The starting design was a 73-residue helical minibinder that laid its second and third helices across several strands and adjoining loops of the bacterial large ribosomal subunit protein bL21.

Target sequence: MHAVMETGGKQYRVTTGDVVQVEKCVGQVGDKVEIRSLLLLQDDQGVTVDPEQIKTAKVVGEILQQGRNRKVVVFKKKRRKNYRRTQGHRQAFTRLKILEIVK

Starting binder sequence: GNEEMIREIERMIEEQMREVSPDDEVMRQLLERIRRQLEKVKRERDAEDQAEQLDILMFMLEILRQLQRAKQQ

This is the structural model for those sequences.
């Protein structure tokens, strides 16, 4: 079973067993989180997109890590100089293991 | 790249919007939601994040097209 879920303003296509990195969720490592903002469910019997049918579904994940990333954007024009600039962004993230998609 | 994917997604949304039945409020709302999400994705500055989000939008549009064709059968 697959789901497209939305959290933190971004969308993720997930299935049970996946490890995904998402926008920060509240909680500690080991906590279970429920994501109820779903756009689509797909299983062996078909696809569910009707909001009335989806509203009872959820994705259950386990927090594996809470952290902050640095996104390093390096752009250089080699013909002028080897000039390198590291630019750090402090983006909070949560790494989730997808435990279950409940219909 | 991403600009080509964006143009393809815009074309798919317009095509599917023209094909949706006026009575199919669920399909129309889903397509409009995808259109609004595309506008957010266009503003994403990280090219890899943008590409990942575009892939998800493409996937959903392909699924919605299949559902719409199934309703016409």
């Amino acid at each position: 079973m697959h789901a497209v879920m939305e959290t933190g303003g971004k969308q993720y296509r997930v299935t049970t067993g996946d490890v995904v990195q998402v926008e920060k969720c509240v909680g500690q490592v080991g906590d279970k989180v429920e994501i109820r903002s779903l756009l689509l469910l797909q299983d062996d019997q078909g696809v569910t997109v009707d909001p009335e049918q989806i509203k009872t579904a959820k994705v259950v994940g386990e927090i594996l890590q809470q952290g902050r990333n640095r996104k390093v954007v390096v752009f250089k024009k080699k013909r002028r100089k080897n000039y390198r600039r590291t630019q750090g962004h402090r983006q909070a993230f949560t790494r989730l293991k997808i435990l279950e998609i409940v219909k | 790249g991403n600009e080509e994917m964006i143009r393809e997604i815009e074309r798919m949304i317009e095509e599917q919007m023209r094909e949706v039945s006026p009575d199919d409020e669920v399909m129309r709302q889903l397509l409009e939601r995808i259109r609004r999400q595309l506008e957010k994705v266009k503003r994403e500055r990280d090219a890899e994040d943008q590409a990942e989000q575009l892939d998800i939008l493409m996937f959903m549009l392909e699924i919605l097209r299949q559902l719409q064709r199934a309703k016409q059968q």

The structures and binding changes described here are computational predictions, not experimental observations.

Helix 3 supplied most of the interface. At one end, binder Asp49 and Gln53 made polar contacts with target Lys10 and Gln11. Further along, binder Ile56 lay against target Gln11 and Tyr12, and binder Phe59 against target Val4 and Arg13. The binder's Met60, Ile63, Leu64 and Leu67 covered a hydrophobic patch formed by target Val4, Leu39, Leu40, Val47 and Val49. Helix 2 ran alongside, contributing Val26, Leu30, Arg33 and Gln37.

## Variant 1: position 49

Glutamate in place of binder Asp49 scored about level with the starting design, which remained the working design. Both acids formed a salt bridge with target Lys10, whose flexible side chain could presumably accommodate a partner one methylene longer.

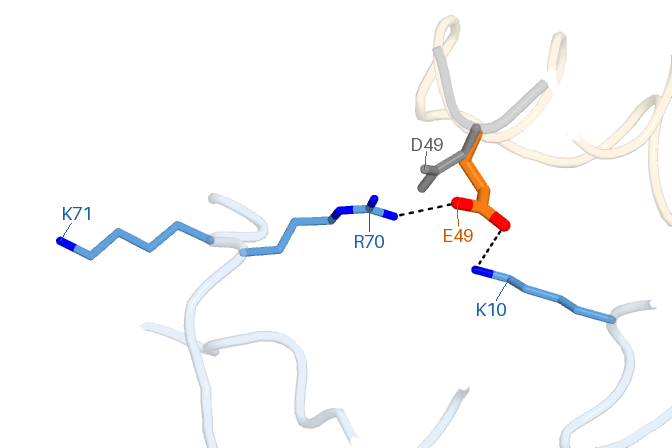
Glutamate (orange) in place of binder Asp49 (gray), with target Lys10, Arg70 and Lys71 in blue. Throughout, dashed lines are the polar contacts of just the one model drawn; the description keeps to bonds found in a majority of the models.

## Variant 2: positions 26, 33 and 53

With isoleucine in place of Val26, valine in place of Arg33 and glycine in place of Gln53, the binder ranked lower. Ile26 met target Val49 and Asp50 rather than Asp50 and Pro51. Binder Val33 hardly reached target Leu39, and glycine gave up the packing on target Lys10 and the hydrogen bond to the target Gln11 backbone. New contacts elsewhere, including a salt bridge from binder Lys40 to target Glu6, apparently did not compensate.

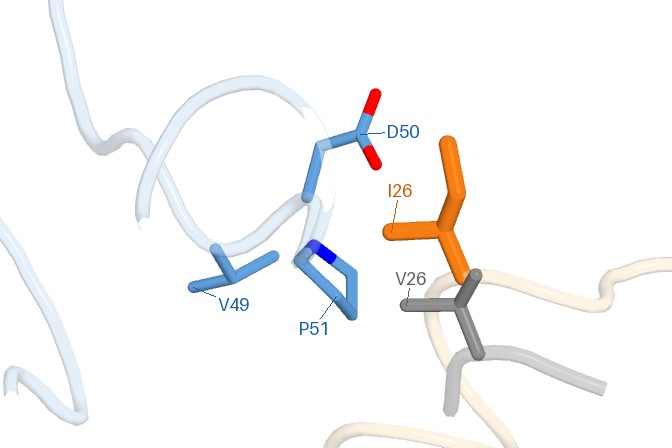
Isoleucine in place of binder Val26, with target Val49, Asp50 and Pro51.

## Variant 3: position 33

Predicted affinity decreased with isoleucine in place of binder Arg33 alone. Arginine had rested against target Leu39, which isoleucine only grazed, and binder Val26 also lost touch with target Pro51. A hydrophobic residue might seem a natural partner for leucine, but this position probably needed more reach than a short, branched side chain offered.

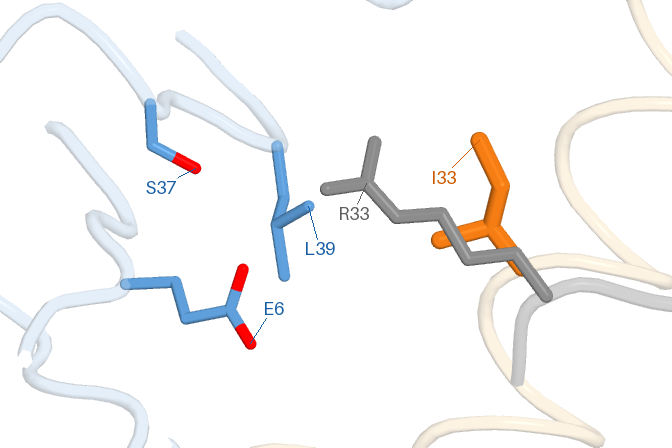
Isoleucine in place of binder Arg33, with target Glu6, Ser37 and Leu39.

## Variant 4: position 53

Asparagine in place of binder Gln53 scored below the working design. Glutamine had lain along target Lys10 and hydrogen-bonded to the target Gln11 backbone, and the same amide on a shorter stem did neither. The binder shifted, with its Gln29 and Lys40 making contact as Val26 and Gln37 let go. Length seemed to matter here too.

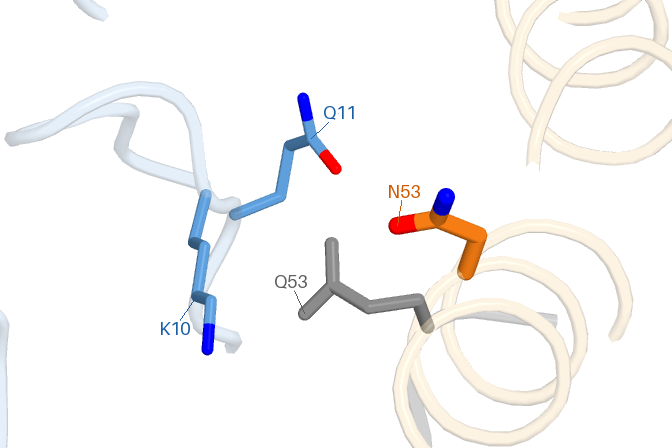
Asparagine in place of binder Gln53, with target Lys10 and Gln11.

## Variant 5: position 63

Glutamine in place of binder Ile63 ranked higher, and this became the working design. Like isoleucine, it sat against target Leu40 and Val47, plausibly using its methylenes. Binder Val26 gained contact with target Val49, while binder Gln53 lost its hydrogen bond to the target backbone. These mixed changes did not clearly explain the improvement.

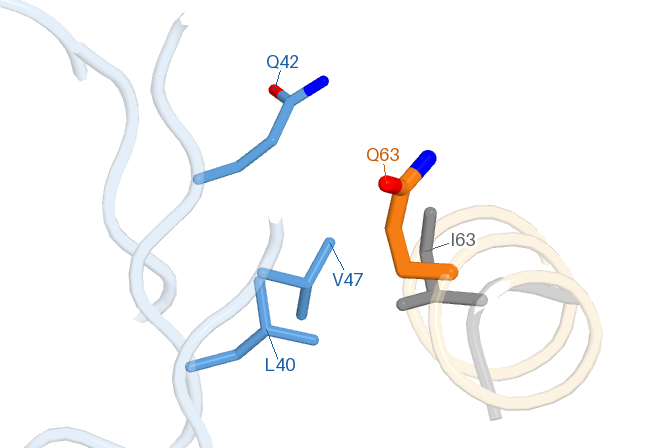
Glutamine in place of binder Ile63, with target Leu40, Gln42 and Val47.

## Variant 6: position 67

Aspartate in place of binder Leu67 decreased predicted affinity sharply. Leucine had covered target Val49, whereas aspartate lay against target Val47. The likely cost was stripping water from a carboxylate beside a nonpolar surface. Polar contacts also rearranged further away, where binder Asp49 lost a salt bridge to target Lys71.

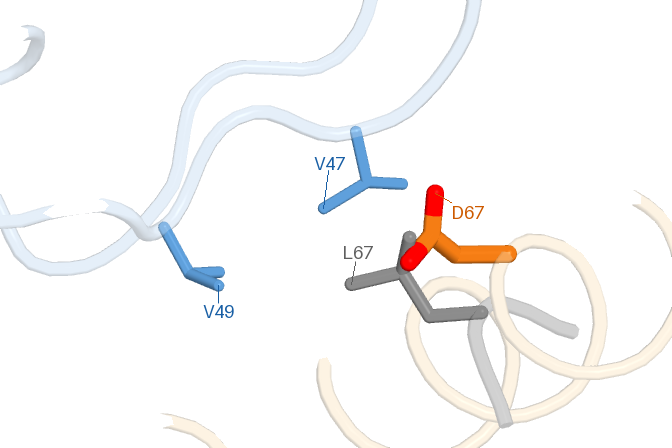
Aspartate in place of binder Leu67, with target Val47 and Val49.

## Variant 7: position 56

The variant with glutamine in place of binder Ile56 scored far below the working design. Isoleucine had fitted against target Gln11 and Tyr12, but with glutamine the binder could not be placed reliably, leaving no new contacts to inspect. This suggested that a compact nonpolar side chain here helped seat helix 3.

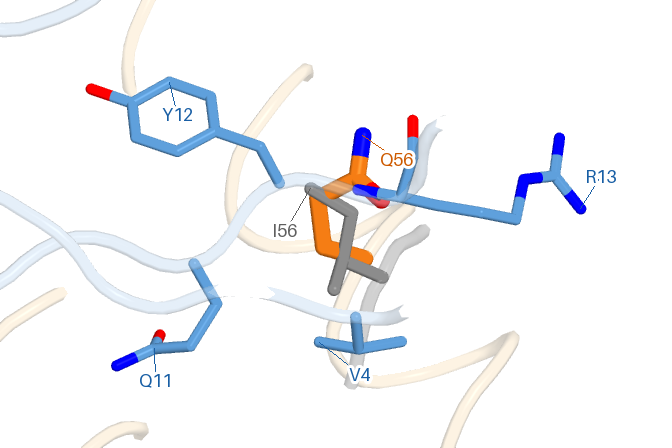
Glutamine in place of binder Ile56, with target Val4, Gln11, Tyr12 and Arg13.

## Variant 8: position 60

Predicted affinity increased greatly with glutamine in place of binder Met60, and the substitution joined Gln63 in the working design. Methionine had touched target Val4 and Leu39; glutamine kept the first contact and added a hydrogen bond to target Gln11. The position apparently lay on the rim of the hydrophobic patch, where a polar tip could find a partner. Binder Gln53 also regained its backbone hydrogen bond and binder Glu44 paired with target Lys10, although binder Arg33 lost a salt bridge to target Glu6.

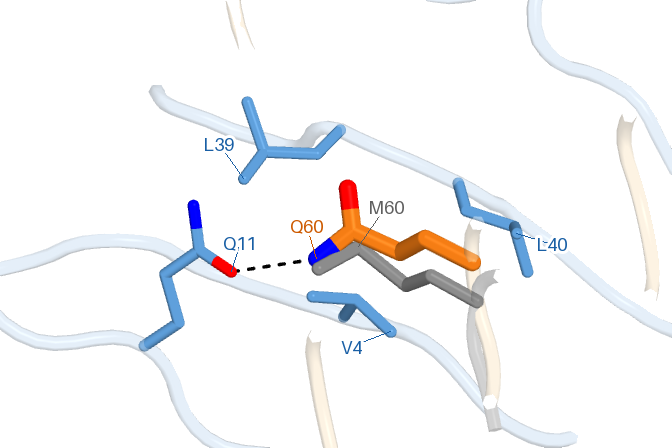
Glutamine in place of binder Met60, with target Val4, Gln11, Leu39 and Leu40.

## Variant 9: position 26

Glutamate in place of binder Val26 ranked much lower. In the working design, valine only brushed target Asp50 and Pro51, but glutamate brought a negative charge close to that aspartate. Repulsion was the likely explanation, making even a lightly engaged position costly to change.

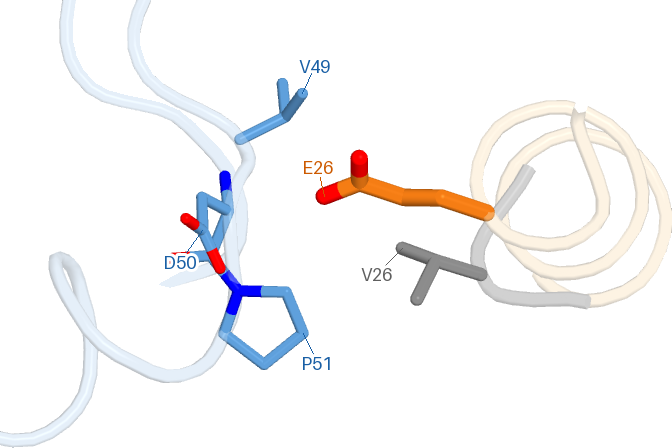
Glutamate in place of binder Val26, with target Val49, Asp50 and Pro51.

## Variant 10: position 32

Histidine in place of binder Glu32 left predicted affinity essentially unchanged and was not kept. Neither side chain made lasting contact with the target from this spot on helix 2, consistent with a position outside the interface.

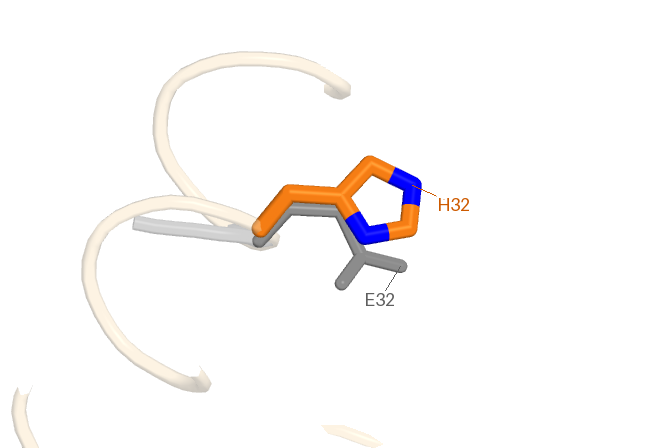
Histidine in place of binder Glu32, with no target residue near enough to be drawn.

## Variant 11: positions 26, 53 and 56

A binder carrying arginine in place of Val26, tyrosine in place of Gln53 and serine in place of Ile56 scored far below the working design. No dependable bound arrangement emerged. The substitutions replaced two side chains that had gripped target Lys10 through Tyr12, and one that had skimmed target Asp50 and Pro51. The result echoed the earlier polar substitution at position 56, though serine could not be singled out.

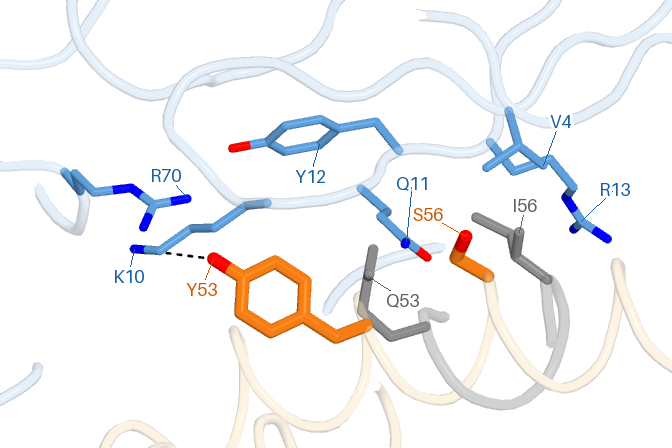
Serine in place of binder Ile56 and tyrosine in place of binder Gln53, with target residues including Lys10, Gln11 and Tyr12.

## Variant 12: position 59

With tryptophan in place of binder Phe59, predicted affinity decreased. The larger ring retained phenylalanine's contacts with target Val4, Arg13 and Leu40 and extended to target Gln42, while binder Glu44 lost its salt bridge to target Lys10. The extra bulk may have disturbed how the binder sat, despite touching more of the target.

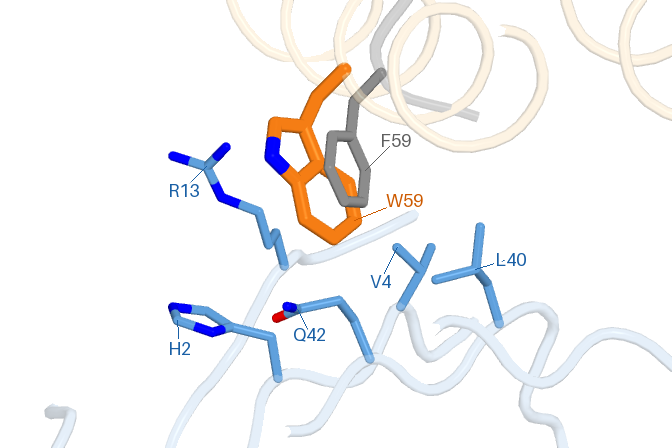
Tryptophan in place of binder Phe59, with target His2, Val4, Arg13, Leu40 and Gln42.

## Variant 13: positions 56, 60 and 63

Valine in place of Ile56, arginine in place of Gln60 and valine in place of Gln63 together scored above the working design, and all three were carried forward. Binder Arg60 kept the contact with target Val4 and the hydrogen bond to target Gln11 while also reaching target Leu39, combining what methionine and glutamine had each offered. Binder Val56 held target Gln11 but no longer Tyr12, and binder Val63 stayed on target Leu40 and Val47. The salt bridge from binder Arg33 to target Glu6 returned. Arginine at position 60 was a plausible source of the gain, but no variant isolated it.

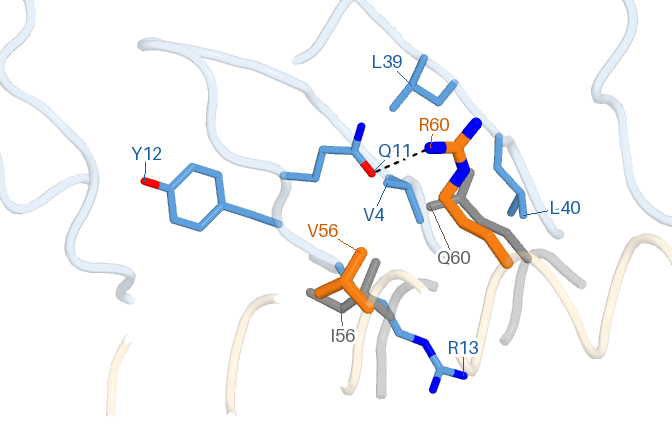
Arginine in place of binder Gln60 and valine in place of binder Ile56, with target residues including Val4, Gln11, Tyr12 and Leu39.

## Variant 14: positions 32, 59 and 63

The binder ranked lower with histidine in place of Glu32, tryptophan in place of Phe59 and glutamine in place of Val63. Histidine again made no steady contact, and glutamine met target Leu40 and Val47 as valine had. Tryptophan spread onto target His2 and Gln42. It was the likeliest cause, having lowered the ranking on its own before, though the other substitutions could have contributed.

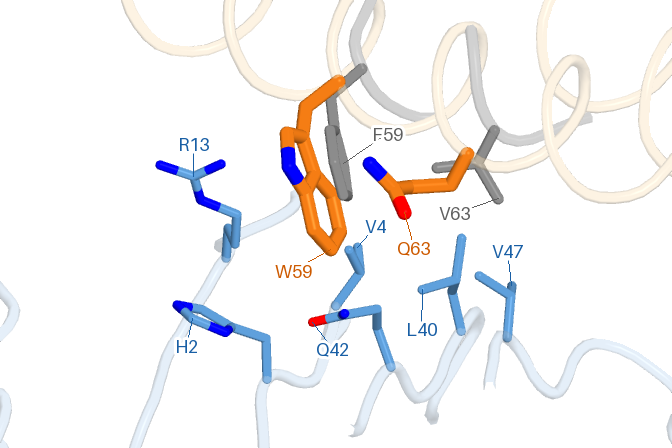
Tryptophan in place of binder Phe59 and glutamine in place of binder Val63, with target residues including His2, Leu40, Gln42 and Val47.

## Variant 15: position 37

Aspartate in place of binder Gln37 ranked about the same, so the working design stood. Glutamine had hydrogen-bonded to the target Gly9 backbone and leaned on target Gln11. Aspartate instead hydrogen-bonded to that glutamine but sat near the like charge of target Glu6, and binder Arg33 came off target Leu39. The gains and losses may have roughly cancelled.

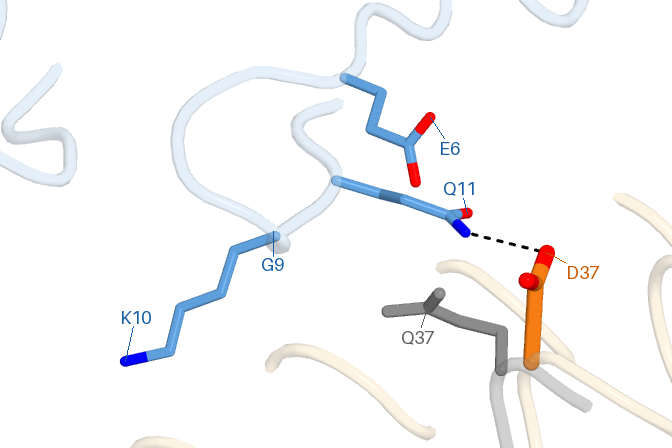
Aspartate in place of binder Gln37, with target Glu6, Gly9, Lys10 and Gln11.

## Variant 16: position 59

Glutamate in place of binder Phe59 brought a large decrease in predicted affinity, and the binder's position on the target became uncertain. An acid might have been expected to pair with target Arg13, but the phenyl ring had also covered target Val4 and Leu40. That nonpolar packing was probably an anchor that a charge could not replace.

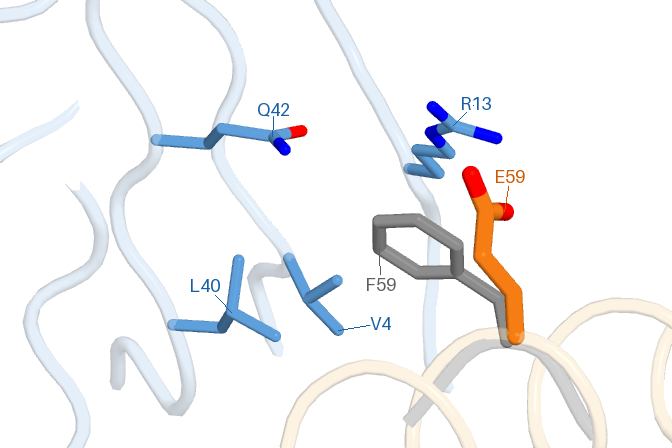
Glutamate in place of binder Phe59, overlaid on the working design's pose, with target Val4, Arg13, Leu40 and Gln42.

## Variant 17: positions 33, 37 and 49

Combining glutamate in place of Arg33, arginine in place of Gln37 and glutamate in place of Asp49 gave a binder that scored below the working design. Its Arg37 took over the salt bridge to target Glu6 from position 33, and its Glu49 still paired with target Lys10. Binder Glu33 hydrogen-bonded to target Gln11 but did not contact target Leu39. That loss may have mattered, as in the other replacements of Arg33.

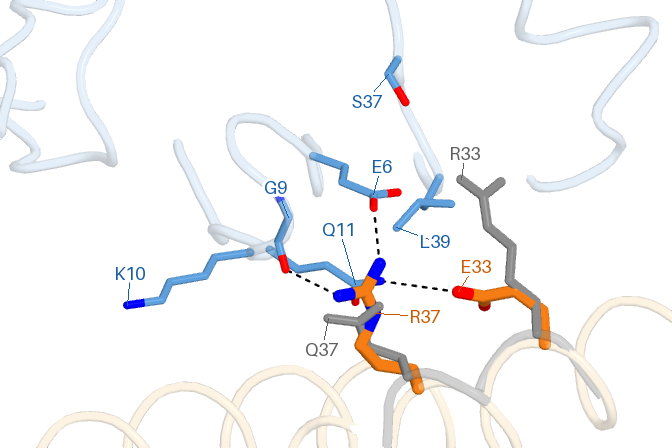
Arginine in place of binder Gln37 and glutamate in place of binder Arg33, with target residues including Glu6, Gly9, Gln11 and Leu39.

## Variant 18: positions 15, 49 and 66

Predicted affinity held roughly steady with glutamine in place of Glu15, glutamate in place of Asp49 and serine in place of Gln66, and none was kept. Binder positions 15 and 66 had no persistent target contact before or after, and the longer acid once more preserved the salt bridge to target Lys10.

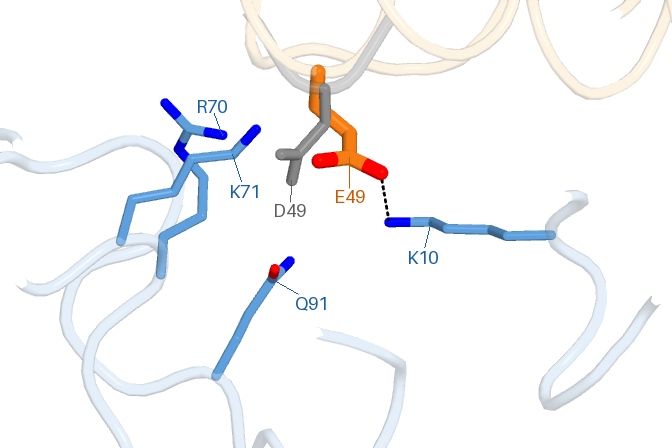
Glutamate in place of binder Asp49, with target Lys10, Arg70, Lys71 and Gln91.

## Variant 19: positions 37, 49 and 60

With asparagine in place of Gln37, lysine in place of Asp49 and glutamate in place of Arg60, the binder ranked far lower. Asparagine traded a hydrogen bond to the target Gly9 backbone for one to target Gln11. Lysine forfeited the salt bridge to target Lys10, while glutamate kept target Val4 but lost Leu39 and the bond to Gln11. Binder Phe59 and Leu64 also lost some packing. The two charge reversals were the probable causes, in unknown shares.

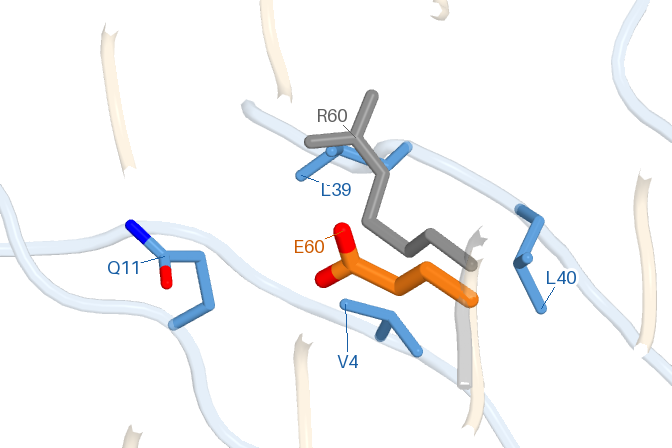
Glutamate in place of binder Arg60, with target Val4, Gln11, Leu39 and Leu40.

## The resulting design

The best design overall was variant 13, which scored far above the start and had a confidently predicted interface. It differed from the starting binder only on helix 3, with valine in place of Ile56, arginine in place of Met60 and valine in place of Ile63.

Final binder sequence: GNEEMIREIERMIEEQMREVSPDDEVMRQLLERIRRQLEKVKRERDAEDQAEQLDVLMFRLEVLRQLQRAKQQ

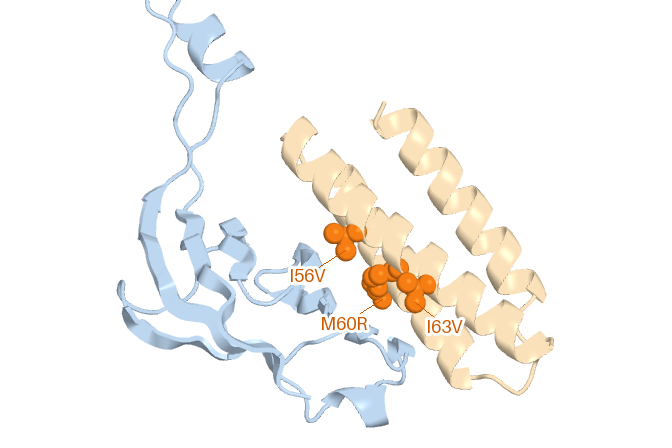
The whole final complex, with the target in pale blue, the binder in pale orange and the side chains that differ from the start as orange spheres.

## What the target wants from a binder

The predictions favored a nonpolar ridge along binder helix 3: isoleucine or valine at 56 against target Gln11, phenylalanine at 59 over target Val4, Arg13 and Leu40, and leucine at 67 on target Val49. Binder Leu30 and Leu64 also covered that valine but were never varied. Position 63 accepted glutamine or valine against target Leu40 and Val47. Position 60 did best with a long side chain able to rest on target Val4 and hydrogen-bond to target Gln11, as glutamine and arginine did.

Around this ridge, the predictions favored polar binder residues with enough reach: Arg33 spanning target Glu6 and Leu39, Gln53 meeting the target Gln11 backbone, and either acid at 49 facing target Lys10. They disfavored shorter side chains at 33 and 53, polar ones at 56, a larger ring at 59, and acids at 59 and 67 on the hydrophobic patch or at 26 beside target Asp50.